Client: The target is a helix-turn-helix transcriptional regulator from Bacillaceae: MRLRLKELLEENGYEQKEIAKELQLSTRAVSELCSGKTKRYPKETLEKIIDKFNITDMNELFEVD

The starting antibody Fv, numbered sequentially along each chain, is: VH: QVQLVQSGAEVKKPGSSVKVSCKASGGTSDDDLISWVRQAPGQGLEYLGWIYLSKGTTKYNEKFKGRVTITADKSTSTAYMELSSLRSEDTAVYYCARRSYDDDGAYGWLAYWGQGTMVTVSS VL: DVVMTQSPLSLPVTLGQPASISCRSSQSRVRSNGNTDLYWFQQRPGQSPRRLIYKGSNRDSGVPDRFSGSGSGTDFTLKISRVEAEDVGVYYCMQRVGGLSTFGQGTKLEIK

This is the structural model for those sequences.
Amino acid sequence: MRLRLKELLEENGYEQKEIAKELQLSTRAVSELCSGKTKRYPKETLEKIIDKFNITDMNELFEVD
Amino acid sequence: QVQLVQSGAEVKKPGSSVKVSCKASGGTSDDDLISWVRQAPGQGLEYLGWIYLSKGTTKYNEKFKGRVTITADKSTSTAYMELSSLRSEDTAVYYCARRSYDDDGAYGWLAYWGQGTMVTVSS
Amino acid sequence: DVVMTQSPLSLPVTLGQPASISCRSSQSRVRSNGNTDLYWFQQRPGQSPRRLIYKGSNRDSGVPDRFSGSGSGTDFTLKISRVEAEDVGVYYCMQRVGGLSTFGQGTKLEIK
Repeated sequence: MRLRLKELLEENGYEQKEIAKELQLSTRAVSELCSGKTKRYPKETLEKIIDKFNITDMNELFEVD
Repeated sequence: QVQLVQSGAEVKKPGSSVKVSCKASGGTSDDDLISWVRQAPGQGLEYLGWIYLSKGTTKYNEKFKGRVTITADKSTSTAYMELSSLRSEDTAVYYCARRSYDDDGAYGWLAYWGQGTMVTVSS
Repeated sequence: DVVMTQSPLSLPVTLGQPASISCRSSQSRVRSNGNTDLYWFQQRPGQSPRRLIYKGSNRDSGVPDRFSGSGSGTDFTLKISRVEAEDVGVYYCMQRVGGLSTFGQGTKLEIK
């Protein structure tokens, strides 16, 4: 399972520094989420991403395989 | 200083295509995203889509998907918007616009606007 | 798809008086308090649009402090504390959702 944050940023014209400020996350936290180094995903962080990108299908947020 | 210079006005017949250019200069070298917006006479602003100049990645307003094509030439820092199968309701001023950055690298959209390109579609 | 609804569409104001323009988003899921991707633009007659407010409440450089943006969720407001003659034009809100931008219909501000 992999979080598609890097793809969401690129597909929607956002930079990591911009999204860090808007989601109230550190730039390191965003970088780790984008690189797949993060082993835990806080519910609040996922909800902010879902709201920001208007996600209605979990396959937009995560990739299996 | 950021500048966006667009190509000149065009008069087109229904059913034809138009291609508008937008040359970007100045600003930070890392912000290469160009947006396209149009405004029919006496009407509001309508977003068409955007392109990353360096990557070629695009996003289109679904209303125009299939008729609008946004492309780029990285070597000249120029974006192009082509609208096909023109109709009289496509008569509008077409704008390009660019993002800005704040002190910590965060940015806002549509900060710098080109002068606009009038496209008139008439028989 | 997101619809941005402005009110009023026409706003005659006496010189020196305050003005207020409302913008409502149909996007019910955007509840990021203080982190809204909402913008305000001014278009003077015959000119390209000019950004006034970015990301909810941030005033662009060179924009007078009589302009302020506020609001959250789906309801946003642009205020002009003291209208001047140079403020004549059309004002647009805009929200970015899913990598695209949607404008309100515009509010025409006129001096009585």

Consultant: All structures and binding outcomes here are computed predictions, not measurements.

Client: True or false: with light V30L and N33Y, the antibody no longer binds as well as the starting design.

Consultant: False; it is predicted to bind better. Light N33 has no steady partner, whereas the tyrosine rests against target L23, D51 and K52. Light position 30 only grazes target D51 either way, so the ring is the likelier contributor. This candidate becomes the template, the best design so far, on which swaps are made.

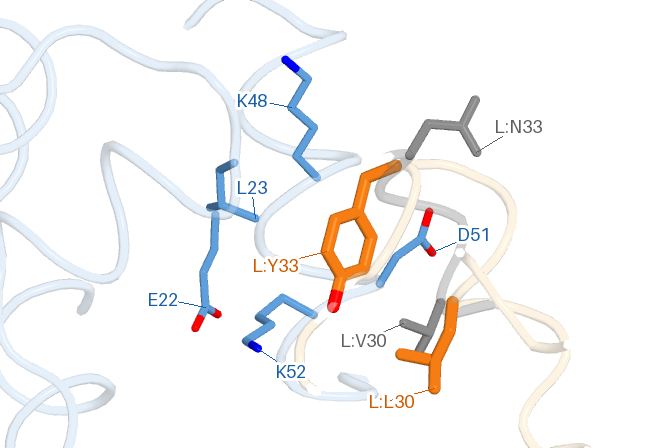
Light N33Y and V30L near target L23, D51 and K52, with the old binder overlaid on the new pose, old side chains gray, new ones orange and target residues blue. Dashes in these pictures mark polar contacts in a single prediction; some don't hold up in repeat predictions, and the text doesn't count them.

Client: Say whether heavy K55H and D104S with light R29K and R96G raise binding.

Consultant: They don't; predicted binding falls sharply. In the template, heavy D104 pairs with target K21, light R29 touches target D51 and I55, and light R96 hydrogen-bonds to target N12 and Y14. Disturbing these may be costly, but the candidate has no reliable pose to inspect.

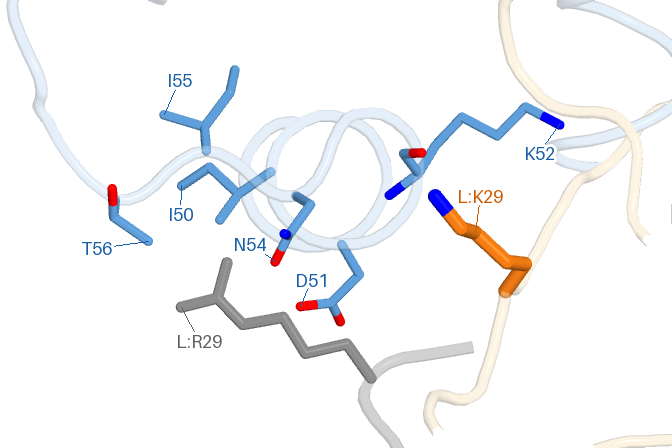
Light R29K overlaid on the earlier pose, near target D51 and I55.

Client: Do heavy Y52L and light Y33N and G98N confer improved recognition?

Consultant: No, modelled recognition is far worse, and the antibody's placement is uncertain. The swaps remove the heavy Y52 ring from target G13 and the light Y33 ring from target L23, D51 and K52. Asparagine at light 98 might also crowd the interface.

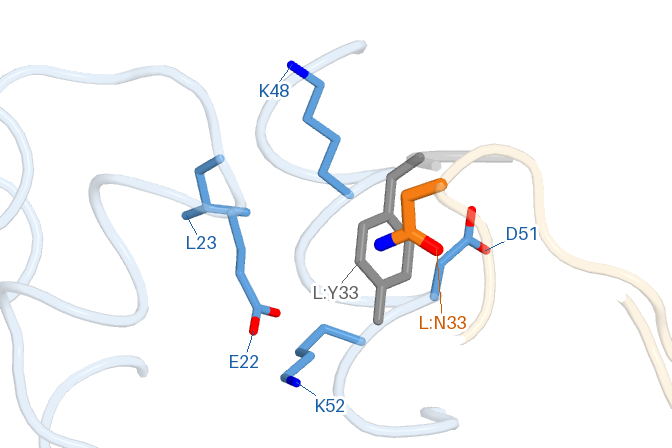
Light Y33N beside target L23, D51 and K52.

Client: True or false: with heavy Y52R and W109R plus light S32K and G34N, binding falls below the template's.

Consultant: False; computed binding improves. Both heavy-chain aromatics lie against target G13, while their replacements form salt bridges, R52 to target E15 and R109 to target E18. Positive charge plausibly suits this acidic patch. Light K32 loses serine's hydrogen bond to target D51, and light N34 gains contact with target K52. All four swaps enter the template.

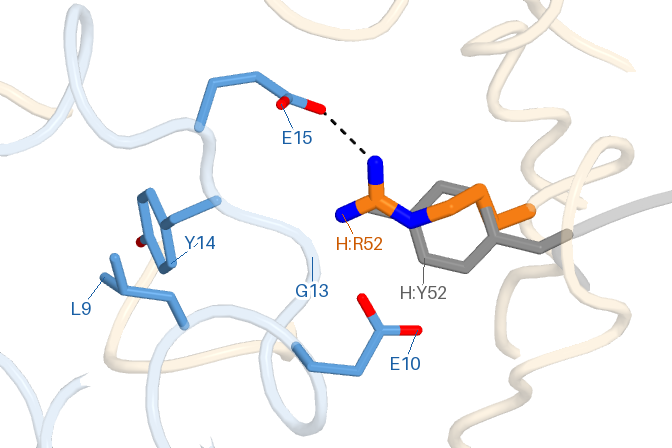
Heavy Y52R beside target G13 and E15.

Client: Say whether heavy K59L with light R31Y and N34R strengthens binding.

Consultant: It doesn't; expected binding is much weaker. Light Y31 still touches target D51 but cannot keep arginine's salt bridge. Heavy L59 gives up the hydrogen bond to target N12, and light R34 leaves target K52.

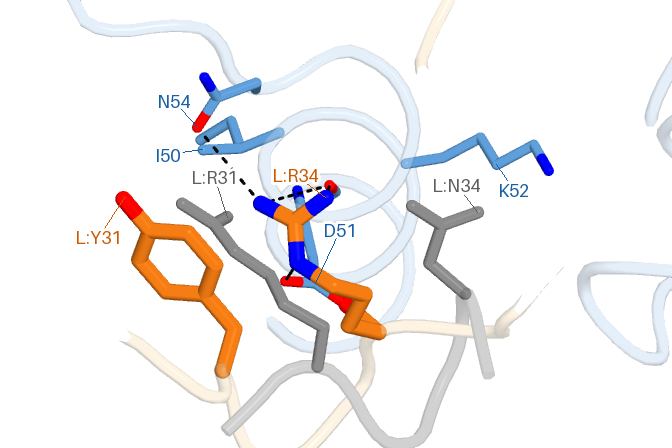
Light R31Y and N34R near target D51 and K52.

Client: Do light R31N and N34G improve recognition?

Consultant: No, predicted recognition worsens greatly. The short, neutral light N31 loses both packing and charge pairing with target D51, and glycine has no side chain to lay against target K52.

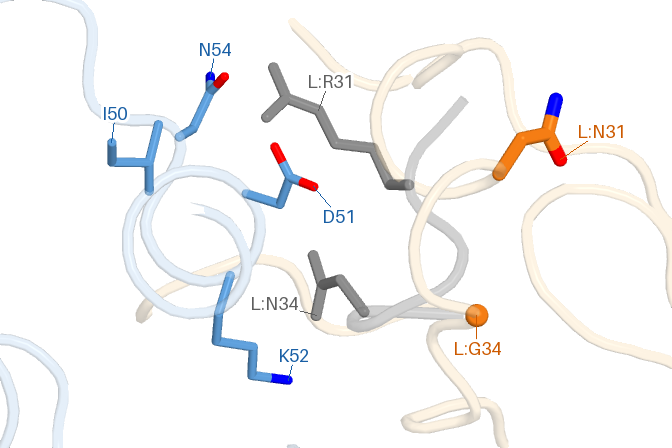
Light R31N and N34G near target D51 and K52.

Client: True or false: with heavy A106G and light R29H and R31K, the antibody no longer matches the template.

Consultant: True, it is predicted to bind less well. Both light-chain arginines form salt bridges with target D51. Histidine loses contact, while lysine touches that residue and bonds to its backbone instead, so positive charge alone may not suffice. Heavy A106 has little contact to lose.

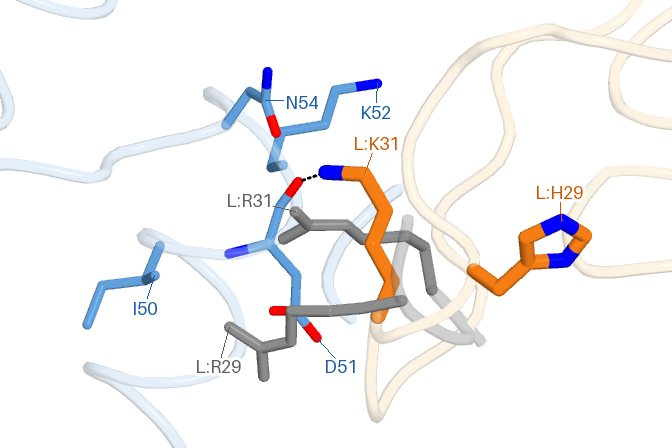
Light R31K and R29H around target D51.

Client: Say whether heavy K55H and A106I with light G99Y raise binding.

Consultant: They don't; modelled binding drops steeply. Heavy I106 adds packing against target K21, as light Y99 does against target N12. However, heavy H55 loses lysine's salt bridge to target E10, and heavy R109 loses its own to target E18. The added bulk apparently fails to compensate.

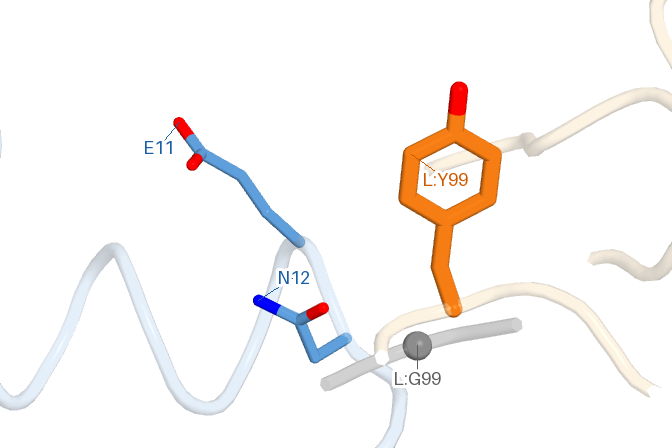
Light G99Y beside target E11 and N12.

Client: Do heavy Y101S and light D60F and V97L confer better recognition?

Consultant: Yes, predicted recognition improves, though the swapped residues' contacts don't explain it. Light L97 meets target N54 as valine does, and neither heavy S101 nor light F60 holds the target. The benefit may be indirect, as new salt bridges join heavy R99 to target E18 and heavy D103 to target K21. The template takes all three swaps.

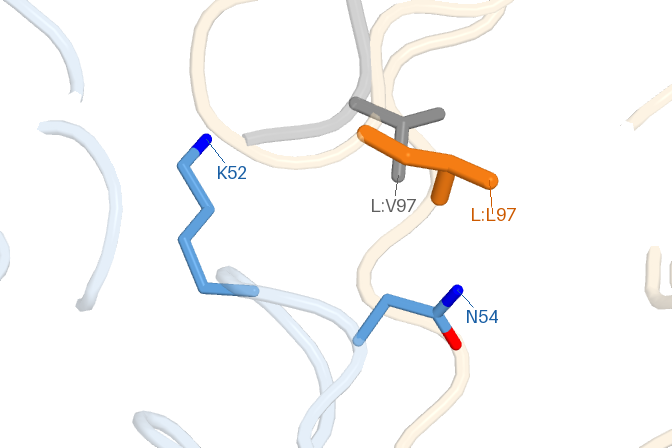
Light V97L near target K52 and N54.

Client: True or false: with heavy Y107R and light L97N, the antibody binds less well than the template.

Consultant: True, and by a wide predicted margin. Heavy Y107 lies against target E22 and bonds to it through its own backbone; arginine keeps neither contact despite its complementary charge. Light N97 also loses leucine's packing against target N54.

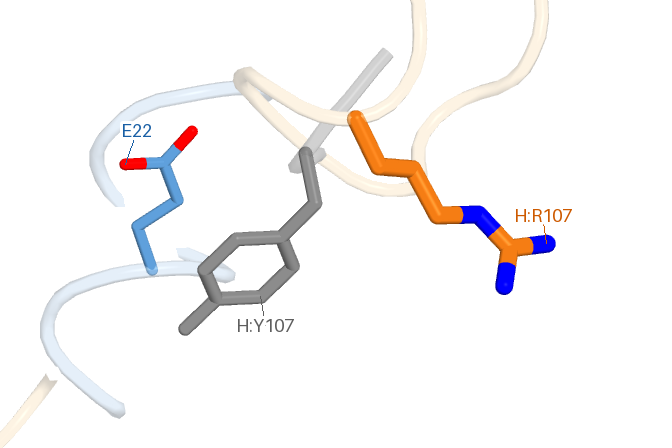
Heavy Y107R near target E22.

Client: Say whether heavy A106G with light R29L and R31K increases binding.

Consultant: It doesn't; computed binding is far lower, and the pose shifts. Light K31 keeps much of arginine's contact, but light L29 loses the salt bridge to target D51 and the bond to the target I50 backbone. Heavy G106 only brushes target K21, where alanine packs.

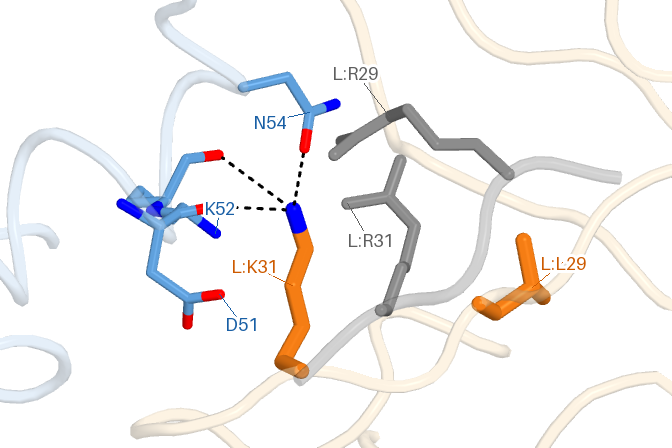
Light R31K and R29L near target D51, K52 and N54, with the old binder overlaid on the new pose.

Client: Do light R29I and K55S improve recognition?

Consultant: No, it is expected to be much poorer. Isoleucine cannot reproduce arginine's polar bonds to target I50 and D51. Light K55 only skims target Q24 in the template, so losing light R29 is the likelier cause.

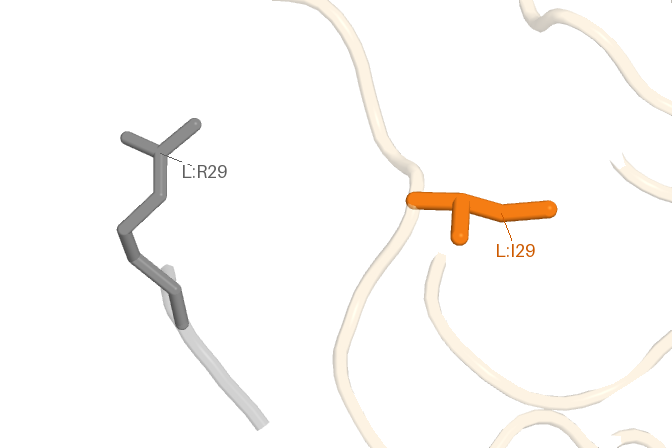
Light R29I, with the old binder overlaid on the new pose and no target residue close enough to draw.

Client: True or false: with light R31K, K32S and Y33N, binding falls short of the template's.

Consultant: True, far short in the predictions, with no dependable pose. In the template, light R31 bonds to target D51 and N54, light K32 pairs with target E47, and light Y33 now lies along target E44, E47 and K48. Changing all three probably loosens the grip on this helix.

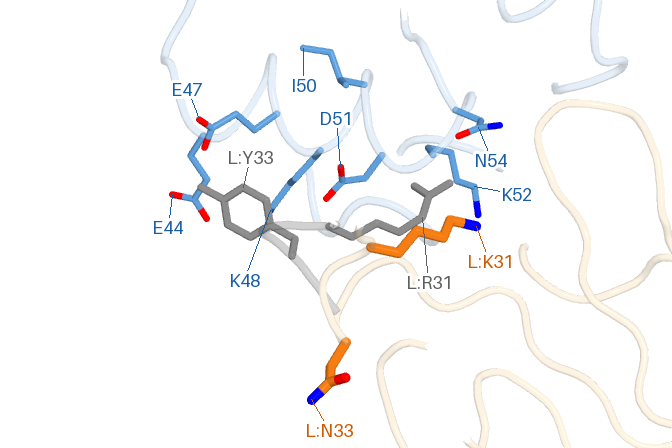
Light Y33N and R31K overlaid on the earlier pose, near target E44, E47, K48 and D51.

Client: Say whether heavy R109W with light K32S and Y33N raises binding.

Consultant: It doesn't; restoring these starting residues greatly lowers predicted binding and moves the pose. Tryptophan trades arginine's bonds to the target N12 and G13 backbone for packing against G13 and a bond to Y14. Light S32 and N33 lose hold of the helix around target E47, which may matter more.

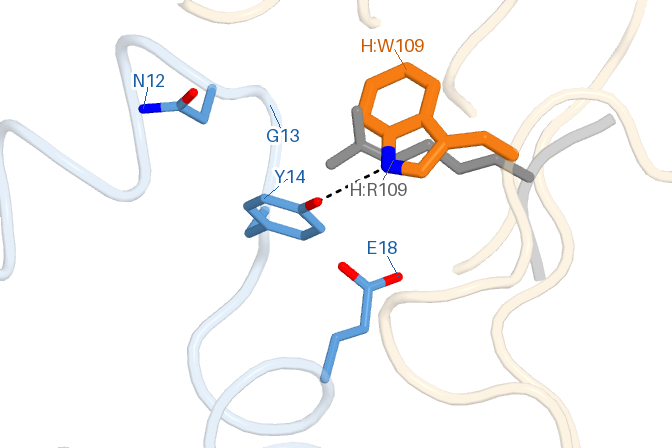
Heavy R109W beside target N12, G13 and Y14.

Client: Do heavy L33I and light R29Y and G99D confer improved recognition?

Consultant: No, modelled recognition is far worse. In the template, heavy L33 covers target G13, light R29 holds target I50 and D51, and the light G99 backbone bonds to target N12. Without a trustworthy pose for the candidate, the cause stays unclear.

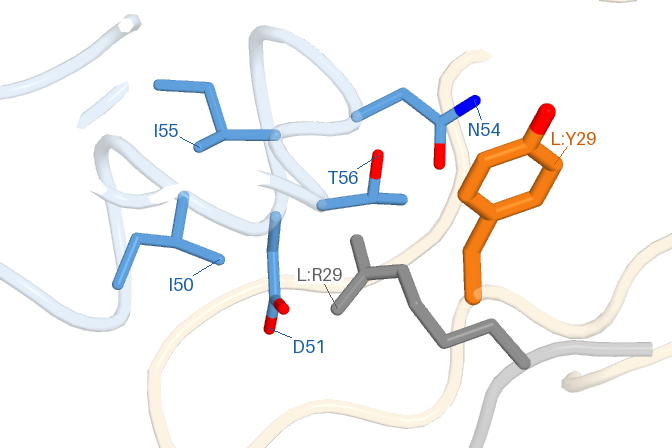
Light R29Y overlaid on the earlier pose, near target I50 and D51.

Client: Which design is best overall?

Consultant: The template carrying heavy Y52R, Y101S and W109R with light V30L, S32K, N33Y, G34N, D60F and V97L. It is predicted to bind far better than the start, with moderate confidence in its interface.

Its sequence is: VH: QVQLVQSGAEVKKPGSSVKVSCKASGGTSDDDLISWVRQAPGQGLEYLGWIRLSKGTTKYNEKFKGRVTITADKSTSTAYMELSSLRSEDTAVYYCARRSSDDDGAYGRLAYWGQGTMVTVSS VL: DVVMTQSPLSLPVTLGQPASISCRSSQSRLRKYNNTDLYWFQQRPGQSPRRLIYKGSNRFSGVPDRFSGSGSGTDFTLKISRVEAEDVGVYYCMQRLGGLSTFGQGTKLEIK

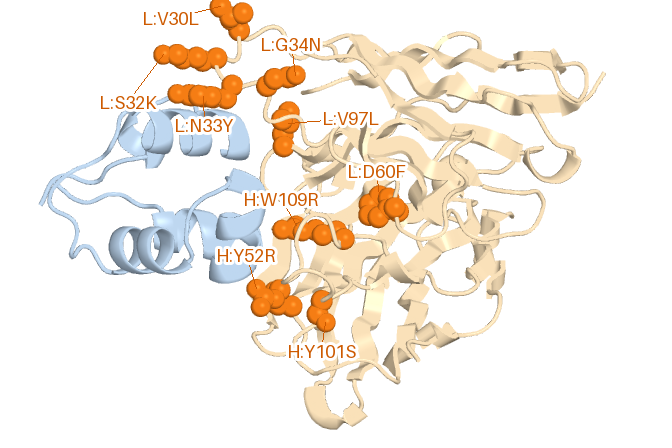
The whole final complex, with the target pale blue, the binder pale orange and side chains that differ from the start as orange spheres.

Client: What does this target want from a binder?

Consultant: The predictions favor long, positive side chains facing its acidic patches. In the light chain, that means R29 and R31 at target D51 and K32 at target E47, with aromatic Y33 along the same helix. Light R96 pairs with target E22, and aliphatic light L97 meets target N54.

In the heavy chain, they favor arginines at 52, 99 and 109 around target N12 to E18, a hydrogen-bonding K59 at target N12, acidic D103 and D104 at target K21, and Y107 against target E22.

They disfavor replacing light R29 or R31, even with lysine, returning light Y33 to asparagine, or enlarging light G98 or G99, whose backbones bond to the target. Every candidate combines swaps, so these preferences for single positions remain inferences.